Researcher: The target is a DUF6879 domain-containing protein: MRERPHLNHSTGERLELDVYRADFQQYFWNIGDLGFWKLERQQHFQEPGVESWEAFHRGDWEESLRLLAGPGGHYQEHLKKVADHGFALHRVRVVEEPIVPYLQWELNLLKLKAECGERTRVIGPERVRGLEDEGPLPEIIVLADFVLYEIVYDADGILAGGVRHKEPATVSAWREFIKNLHAEGEEMVEFFRRRVADLSPPDVSGPSAAHR

The starting binder is a nanobody: EVQLLESGGGLVQPGGSLRLSCAASGFTFSFFEMSWVRQAPGKGPEWVSGIAPGKNITYYADSVQGRFTISRDNSKNTLYLQMNSLRAEDTAVYYCARDDYGPNGHFYSRFSPDSRGQGTLVTVSS

Co-folded model of the target and the binder:
Amino acid sequence: MRERPHLNHSTGERLELDVYRADFQQYFWNIGDLGFWKLERQQHFQEPGVESWEAFHRGDWEESLRLLAGPGGHYQEHLKKVADHGFALHRVRVVEEPIVPYLQWELNLLKLKAECGERTRVIGPERVRGLEDEGPLPEIIVLADFVLYEIVYDADGILAGGVRHKEPATVSAWREFIKNLHAEGEEMVEFFRRRVADLSPPDVSGPSAAHR
Amino acid sequence: EVQLLESGGGLVQPGGSLRLSCAASGFTFSFFEMSWVRQAPGKGPEWVSGIAPGKNITYYADSVQGRFTISRDNSKNTLYLQMNSLRAEDTAVYYCARDDYGPNGHFYSRFSPDSRGQGTLVTVSS
């Protein structure tokens, strides 16, 4: 009776960022009934190139929210295309409280994506602590039965690549694991209303910046 | 190094037609959803049309539905926009964009240098 599958890092193939993006794209639009399954554990990242994140990061919260809504047709059109191709995007988001500034920004984005059809559920840290005796849960994407990626971030929290696993047993075990966590989670829109909607704008200018 | 080069813009009278092209290189074109976006003078960007990879599944903004046709030729790494029944409000710089659903689950900006071309100007004027 095991809740967390093994992930043998020595058998995965390390892909640098550009190779990782291309590899991901070759599978993405061919996902079928087995679906897309993402486990997201870390509480903060950096997202250079994402306009809304950049506005958030420079302290312009109103502009950040406007940018999410302004190209909101992009997420809406994308999720409609996914549905028209006959598959669904699932995400398990582990959310710790107090909600850190990055996560407050991301939860606004995830709420929009959920309203457009992404199947995102939130779980608390108490659900995963019993699964983390061997270390933190990894950042995982599973594409149908094709591939698993362990997402690699650099020391600054910026996407740097992925480790690709194609062994069918590994892919299947992690898909089922994420699916089981997902079934236990709270719907994203409900979680947002309960814990996020009433938060003050995030404070990105605090003394933790430690620069002049 | 993604490179997208738009062409085919120009001056046209209301009711006229133009065909835009976008030559793509530096990535595997057939793997990516592609779109056209436009930006009128003094306005924010507007998504116009999109096309899914490998199939003729196409989407249009309400403002252009029935007048514009997006297409792609994966063998030539080229995206097209046929624009018919042009109106003054179609005046804009038109950009070819690669729609990049990142493996981290976020979209990159359609207007970042990594995601779009330099644009081609379409002016609809009597």

Modeller: All structures and binding outcomes here are computed predictions, with nothing measured experimentally.

Researcher: The first candidate makes E33D and G54V. Binder E33 touches target W29 and forms a salt bridge with K81, while G54 has no steady partner. What happens?

Modeller: It is expected to be a stronger binder and becomes the running best. D33 keeps the bridge, while V54 takes over against target W29 and hydrogen-bonds to H85 through its backbone. That added anchoring may help, though neither edit is tested alone.

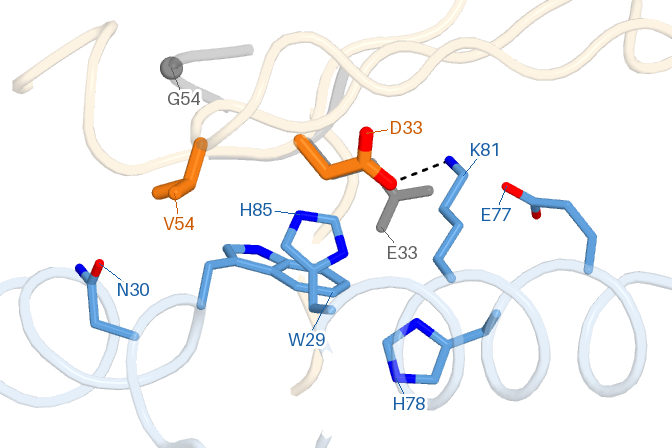
E33D and G54V near target W29, K81 and H85, with old side chains gray, new ones orange and target residues blue. Dashes in these pictures mark polar contacts in a single prediction; some don't hold up in repeat predictions, and the text doesn't count them.

Researcher: What about Y108R? The tyrosine rests against target R21 and hydrogen-bonds to it.

Modeller: Predicted binding is about the same, so Y108 stays. Arginine hydrogen-bonds to the target's P48 backbone but brings positive charge near R21, effects that may cancel.

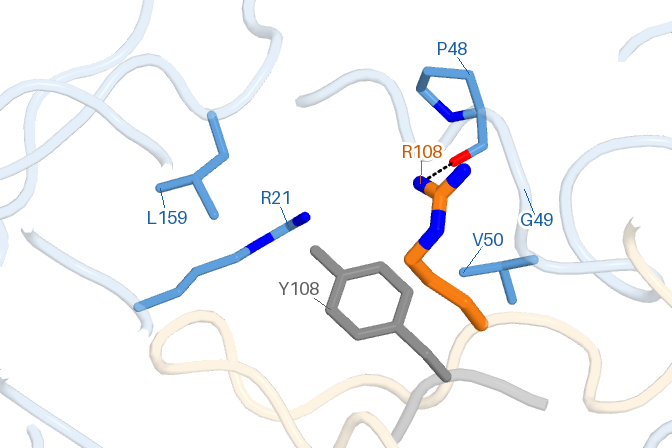
Y108R near target R21 and P48.

Researcher: And G102F with R110Q? Binder G102 grazes target F24. R110 lies against target H74 and forms a salt bridge with E77, close to positively charged K81.

Modeller: A much weaker binder is expected, and both edits are dropped. The complex is too uncertain for new contacts to explain why.

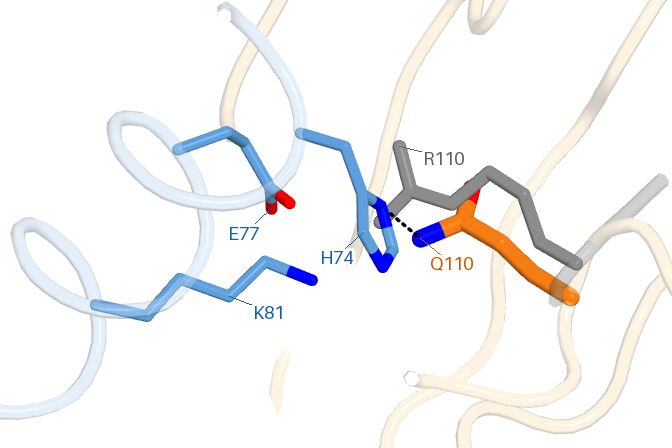
R110Q near target H74, E77 and K81.

Researcher: How do V54Q and G105D fare? Binder V54 engages target W29 and H85, and the G105 backbone hydrogen-bonds to target R91 and K113.

Modeller: This candidate is expected to be a weaker binder and is set aside. D105 forms salt bridges with target K38, R91 and K113, but Q54 merely brushes N30, and binder N104 loses its backbone bond to K38. The new charge pairs apparently cannot repay the losses.

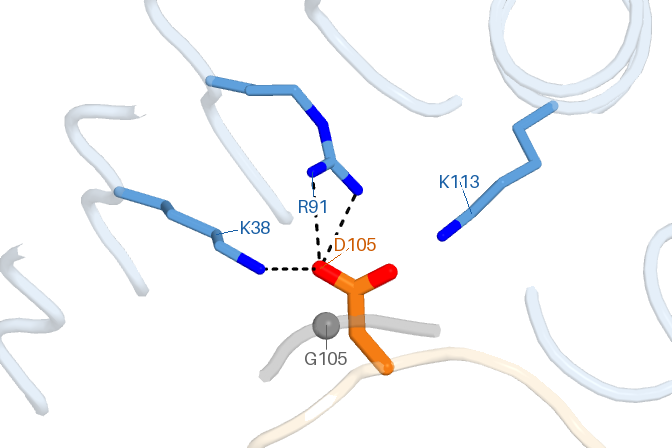
G105D near target K38, R91 and K113.

Researcher: Binder A52 only just reaches target H85. What does A52T do?

Modeller: It gives what is expected to be a stronger binder, the new running best. Threonine fits against target K81 and H85 and hydrogen-bonds to H85, probably filling space that alanine leaves empty.

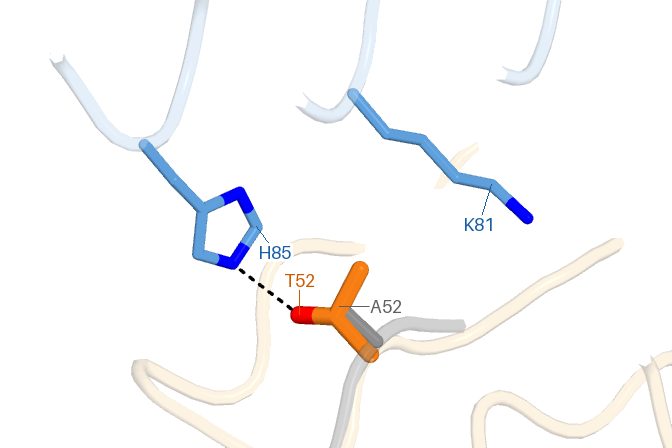
A52T near target K81 and H85.

Researcher: Next come G105W and R110T. Binder G105 now skims target K113, while R110 holds target H74 and E77.

Modeller: The prediction is a weaker binder, so neither stays. The tryptophan reaches target F28, F36 and L89, but T110 hardly meets H74 and loses the E77 bridge. That loss may outweigh the hydrophobic gain, or the tryptophan may itself be too bulky.

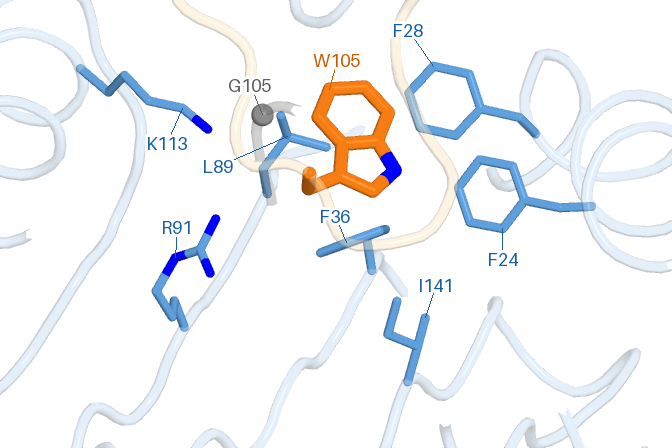
G105W near target F28, F36 and L89.

Researcher: What of T52Y with N104V? Binder T52 sits against target K81 and H85, and N104 lightly touches target residues including K38 and Y153.

Modeller: That pair is expected to make a much weaker binder and is discarded. Y52 meets target W29 and H85 but gives up K81 and the H85 hydrogen bond, while V104 touches target L159. The ring may be too large, though either edit could be responsible.

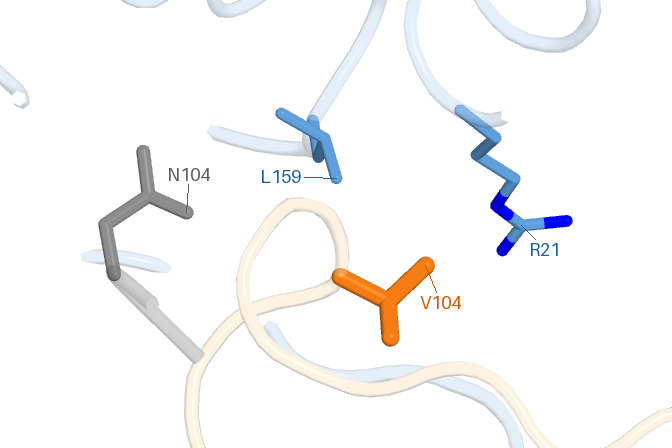
N104V near target R21 and L159, with the old binder laid onto the new pose.

Researcher: And T52E alone, replacing the same threonine beside target K81 and H85?

Modeller: It is expected to be a much weaker binder, so T52 remains. Glutamate still hydrogen-bonds to target H85 but loses K81 despite their opposite charges, and binder V54 loses its backbone bond to H85. A longer, charged side chain seems to fit poorly.

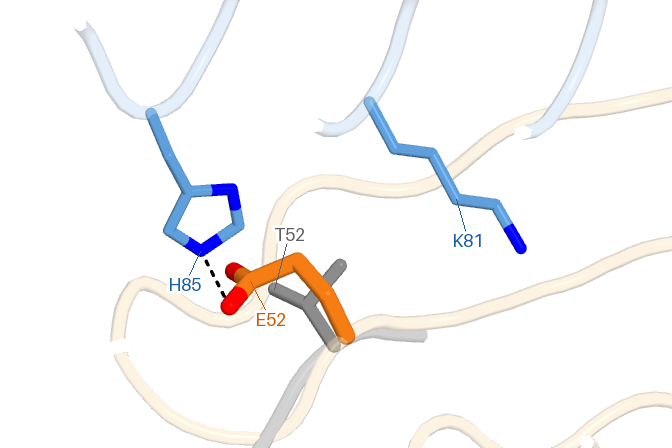
T52E near target K81 and H85.

Researcher: Consider K55Y and R110A. Binder K55 leans on target H85, and R110 contacts target H74 and E77.

Modeller: A weaker binder is predicted, leaving the running best unchanged. Y55 still touches target H85 and A110 still touches H74, but the E77 salt bridge disappears, a plausible cause.

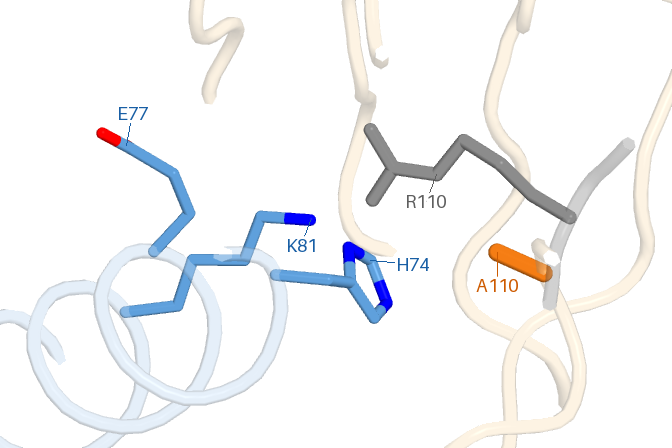
R110A near target H74, E77 and K81.

Researcher: Binder Y108 now lies against target V50 and Y75. How does Y108W compare?

Modeller: It is expected to bind about equally well and is not kept. Tryptophan trades those partners for target R21, suggesting that this position accommodates different large side chains.

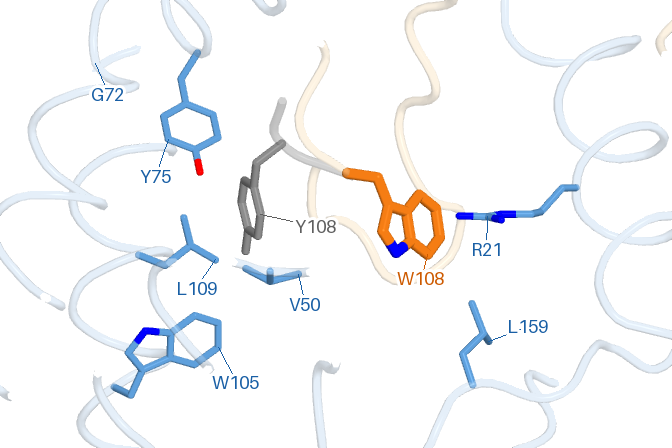
Y108W near target R21, V50 and Y75.

Researcher: What about R110N by itself, changing the arginine at target H74 and E77?

Modeller: Expect a weaker binder, so R110 stays. Asparagine scarcely reaches target H74 and makes no bridge to E77. This single edit supports the inference that arginine's length and charge matter here.

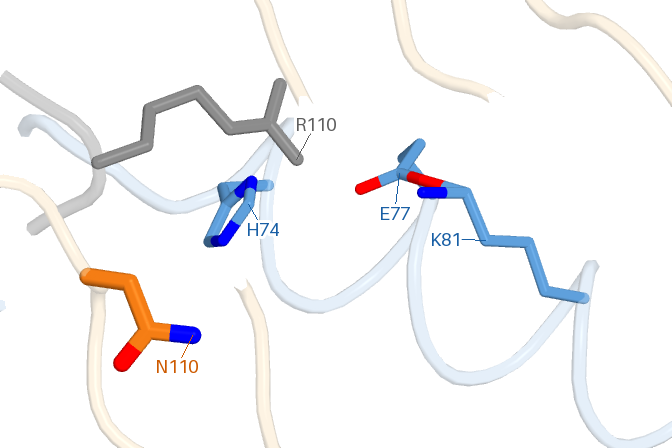
R110N near target H74, E77 and K81.

Researcher: Now T28P comes with Y108R. Binder T28 has no consistent contact, and Y108 touches target V50 and Y75.

Modeller: Together they are expected to make a stronger binder, and both enter the running best. P28 and binder F32 settle against target A22, and binder N104 hydrogen-bonds to target E47, although R108 sits near like-charged R21. The earlier neutral result for Y108R points toward proline, but that candidate lacks T52, so the credit is uncertain.

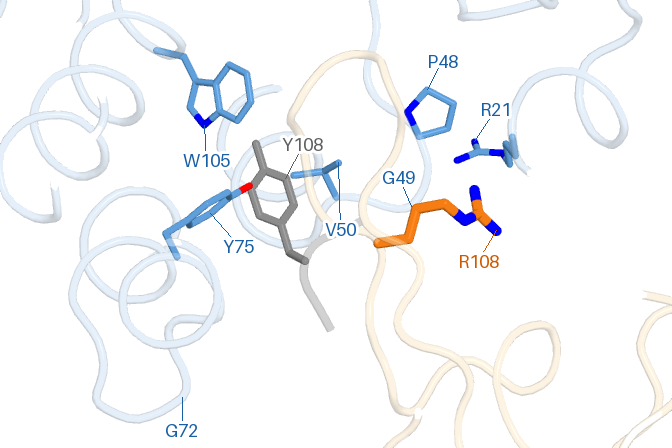
Y108R near target R21, V50 and Y75.

Researcher: And I57L with F107Y? Binder I57 touches target H85, and F107 nestles among target H74, Y75 and H78.

Modeller: This is expected to be a stronger binder, and both edits carry forward. L57 adds target D84. Y107 keeps the ring's partners, reaches target K113 and hydrogen-bonds to H78. Either edit may help by extending an existing fit.

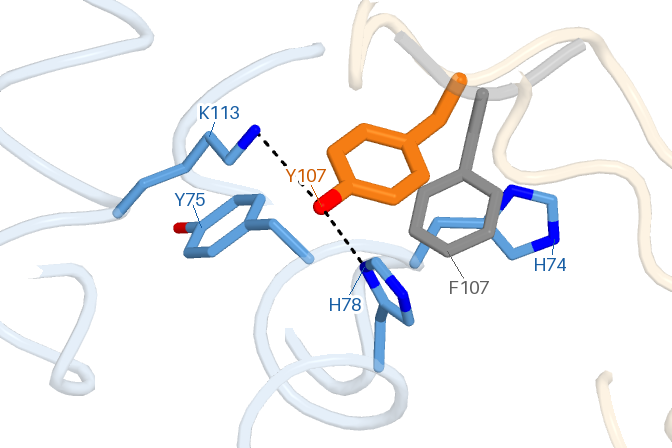
F107Y near target H74, Y75, H78 and K113.

Researcher: What follows from V54I and R110H? Binder V54 rests on target W29 and H85, while R110 hydrogen-bonds to target H74 and pairs with E77.

Modeller: The candidate is predicted to be a weaker binder and is dropped. I54 keeps target W29 and the backbone bond to H85 but no longer packs against that histidine. H110 touches target H74 without either polar interaction, probably the greater cost given R110N.

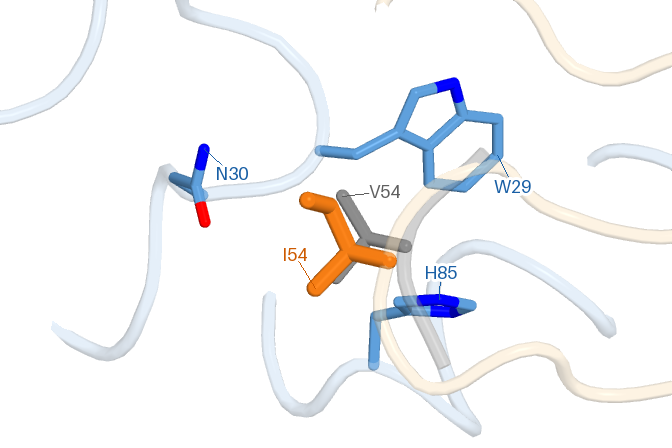
V54I near target W29, N30 and H85.

Researcher: Take K55Y with R108Y. Binder K55 touches target H85. R108, near target R21, contacts G49 and hydrogen-bonds with P48 and H74.

Modeller: A weaker binder is expected, so the running best stands. Y55 retains target H85 and Y108 meets R21 and V50, but neighbouring binder S109 loses target G49 and E51. The loop may now sit better with arginine, or K55Y may carry a cost its contacts do not show.

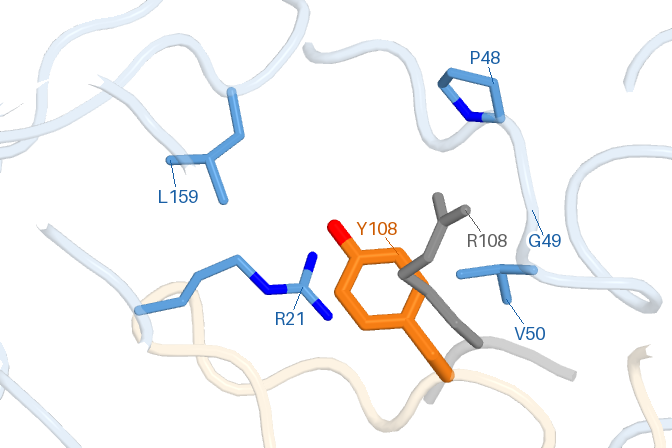
R108Y near target R21, P48, G49 and V50.

Researcher: How about F32H and P103L? Binder F32 covers target A22 and Q25, and P103 meets target Y20 and F24.

Modeller: They are expected to yield a weaker binder, and neither is kept. L103 adds target R21 and L159, but H32 loses A22. Binder H106 and Y107 also lose target E106 and K113, respectively. Removing proline may loosen the loop, though F32H could matter as well.

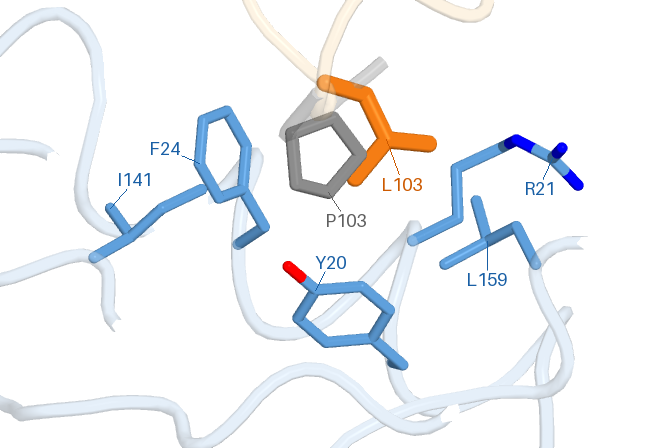
P103L near target Y20, R21, F24 and L159.

Researcher: And T52D with Y101Q? Binder T52 contacts target K81 and H85, while Y101 lies against target H78 and hydrogen-bonds to K81.

Modeller: This one is expected to be a weaker binder and is not adopted. D52 keeps target H85 and Q101 keeps H78, but both let go of K81. Binder V54 and L57 also lose interactions with H85, so a looser hold on that helix is a likely reason.

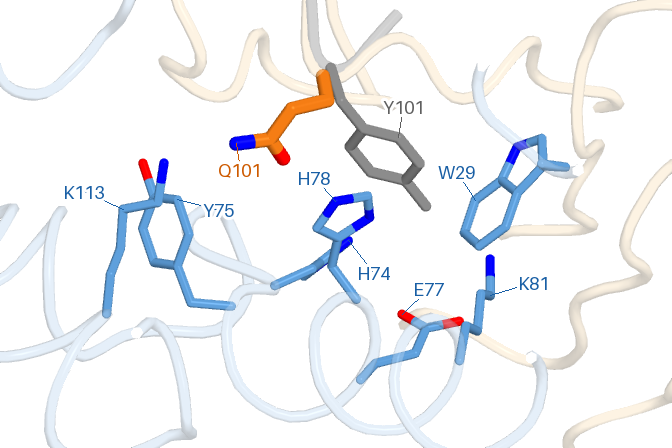
Y101Q near target H78 and K81.

Researcher: Which design is best overall?

Modeller: The one carrying T28P, E33D, A52T, G54V, I57L, F107Y and Y108R. Its modelled interface is confident, and it is expected to be a much stronger binder than the start: EVQLLESGGGLVQPGGSLRLSCAASGFPFSFFDMSWVRQAPGKGPEWVSGITPVKNLTYYADSVQGRFTISRDNSKNTLYLQMNSLRAEDTAVYYCARDDYGPNGHYRSRFSPDSRGQGTLVTVSS

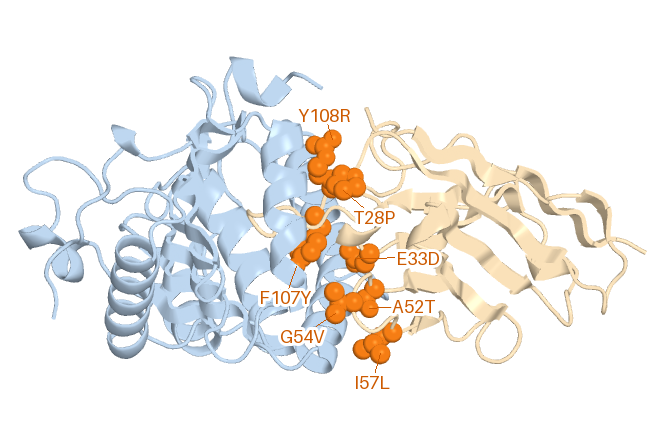
The whole final complex, with the target pale blue, the binder pale orange and side chains that differ from the start as orange spheres.

Researcher: What does this target want from a binder?

Modeller: The predictions favor a close fit along the target's helical stretch from H74 to H85. The clearest preferences are a small, uncharged hydrogen-bonding residue, binder T52, at target K81 and H85, and a long positive one, binder R110, at target E77.

Paired edits add support for acidic D33 at target K81, compact hydrophobic V54 at target W29, aliphatic L57 at target D84, and hydroxyl-bearing aromatic Y107 at target H78. Elsewhere, the favored design places binder P28 and F32 on target A22, and binder P103 on target Y20 and F24. Binder position 108 looks more tolerant, with arginine in the best combination.

The predictions disfavor large or acidic residues at binder position 52 and replacements for R110. Candidates that alter binder K55 or the stretch from Y101 to G105 also fare worse, though always with a second edit present. Extra salt bridges or hydrophobic contacts are not favored when they come at the expense of the main anchors.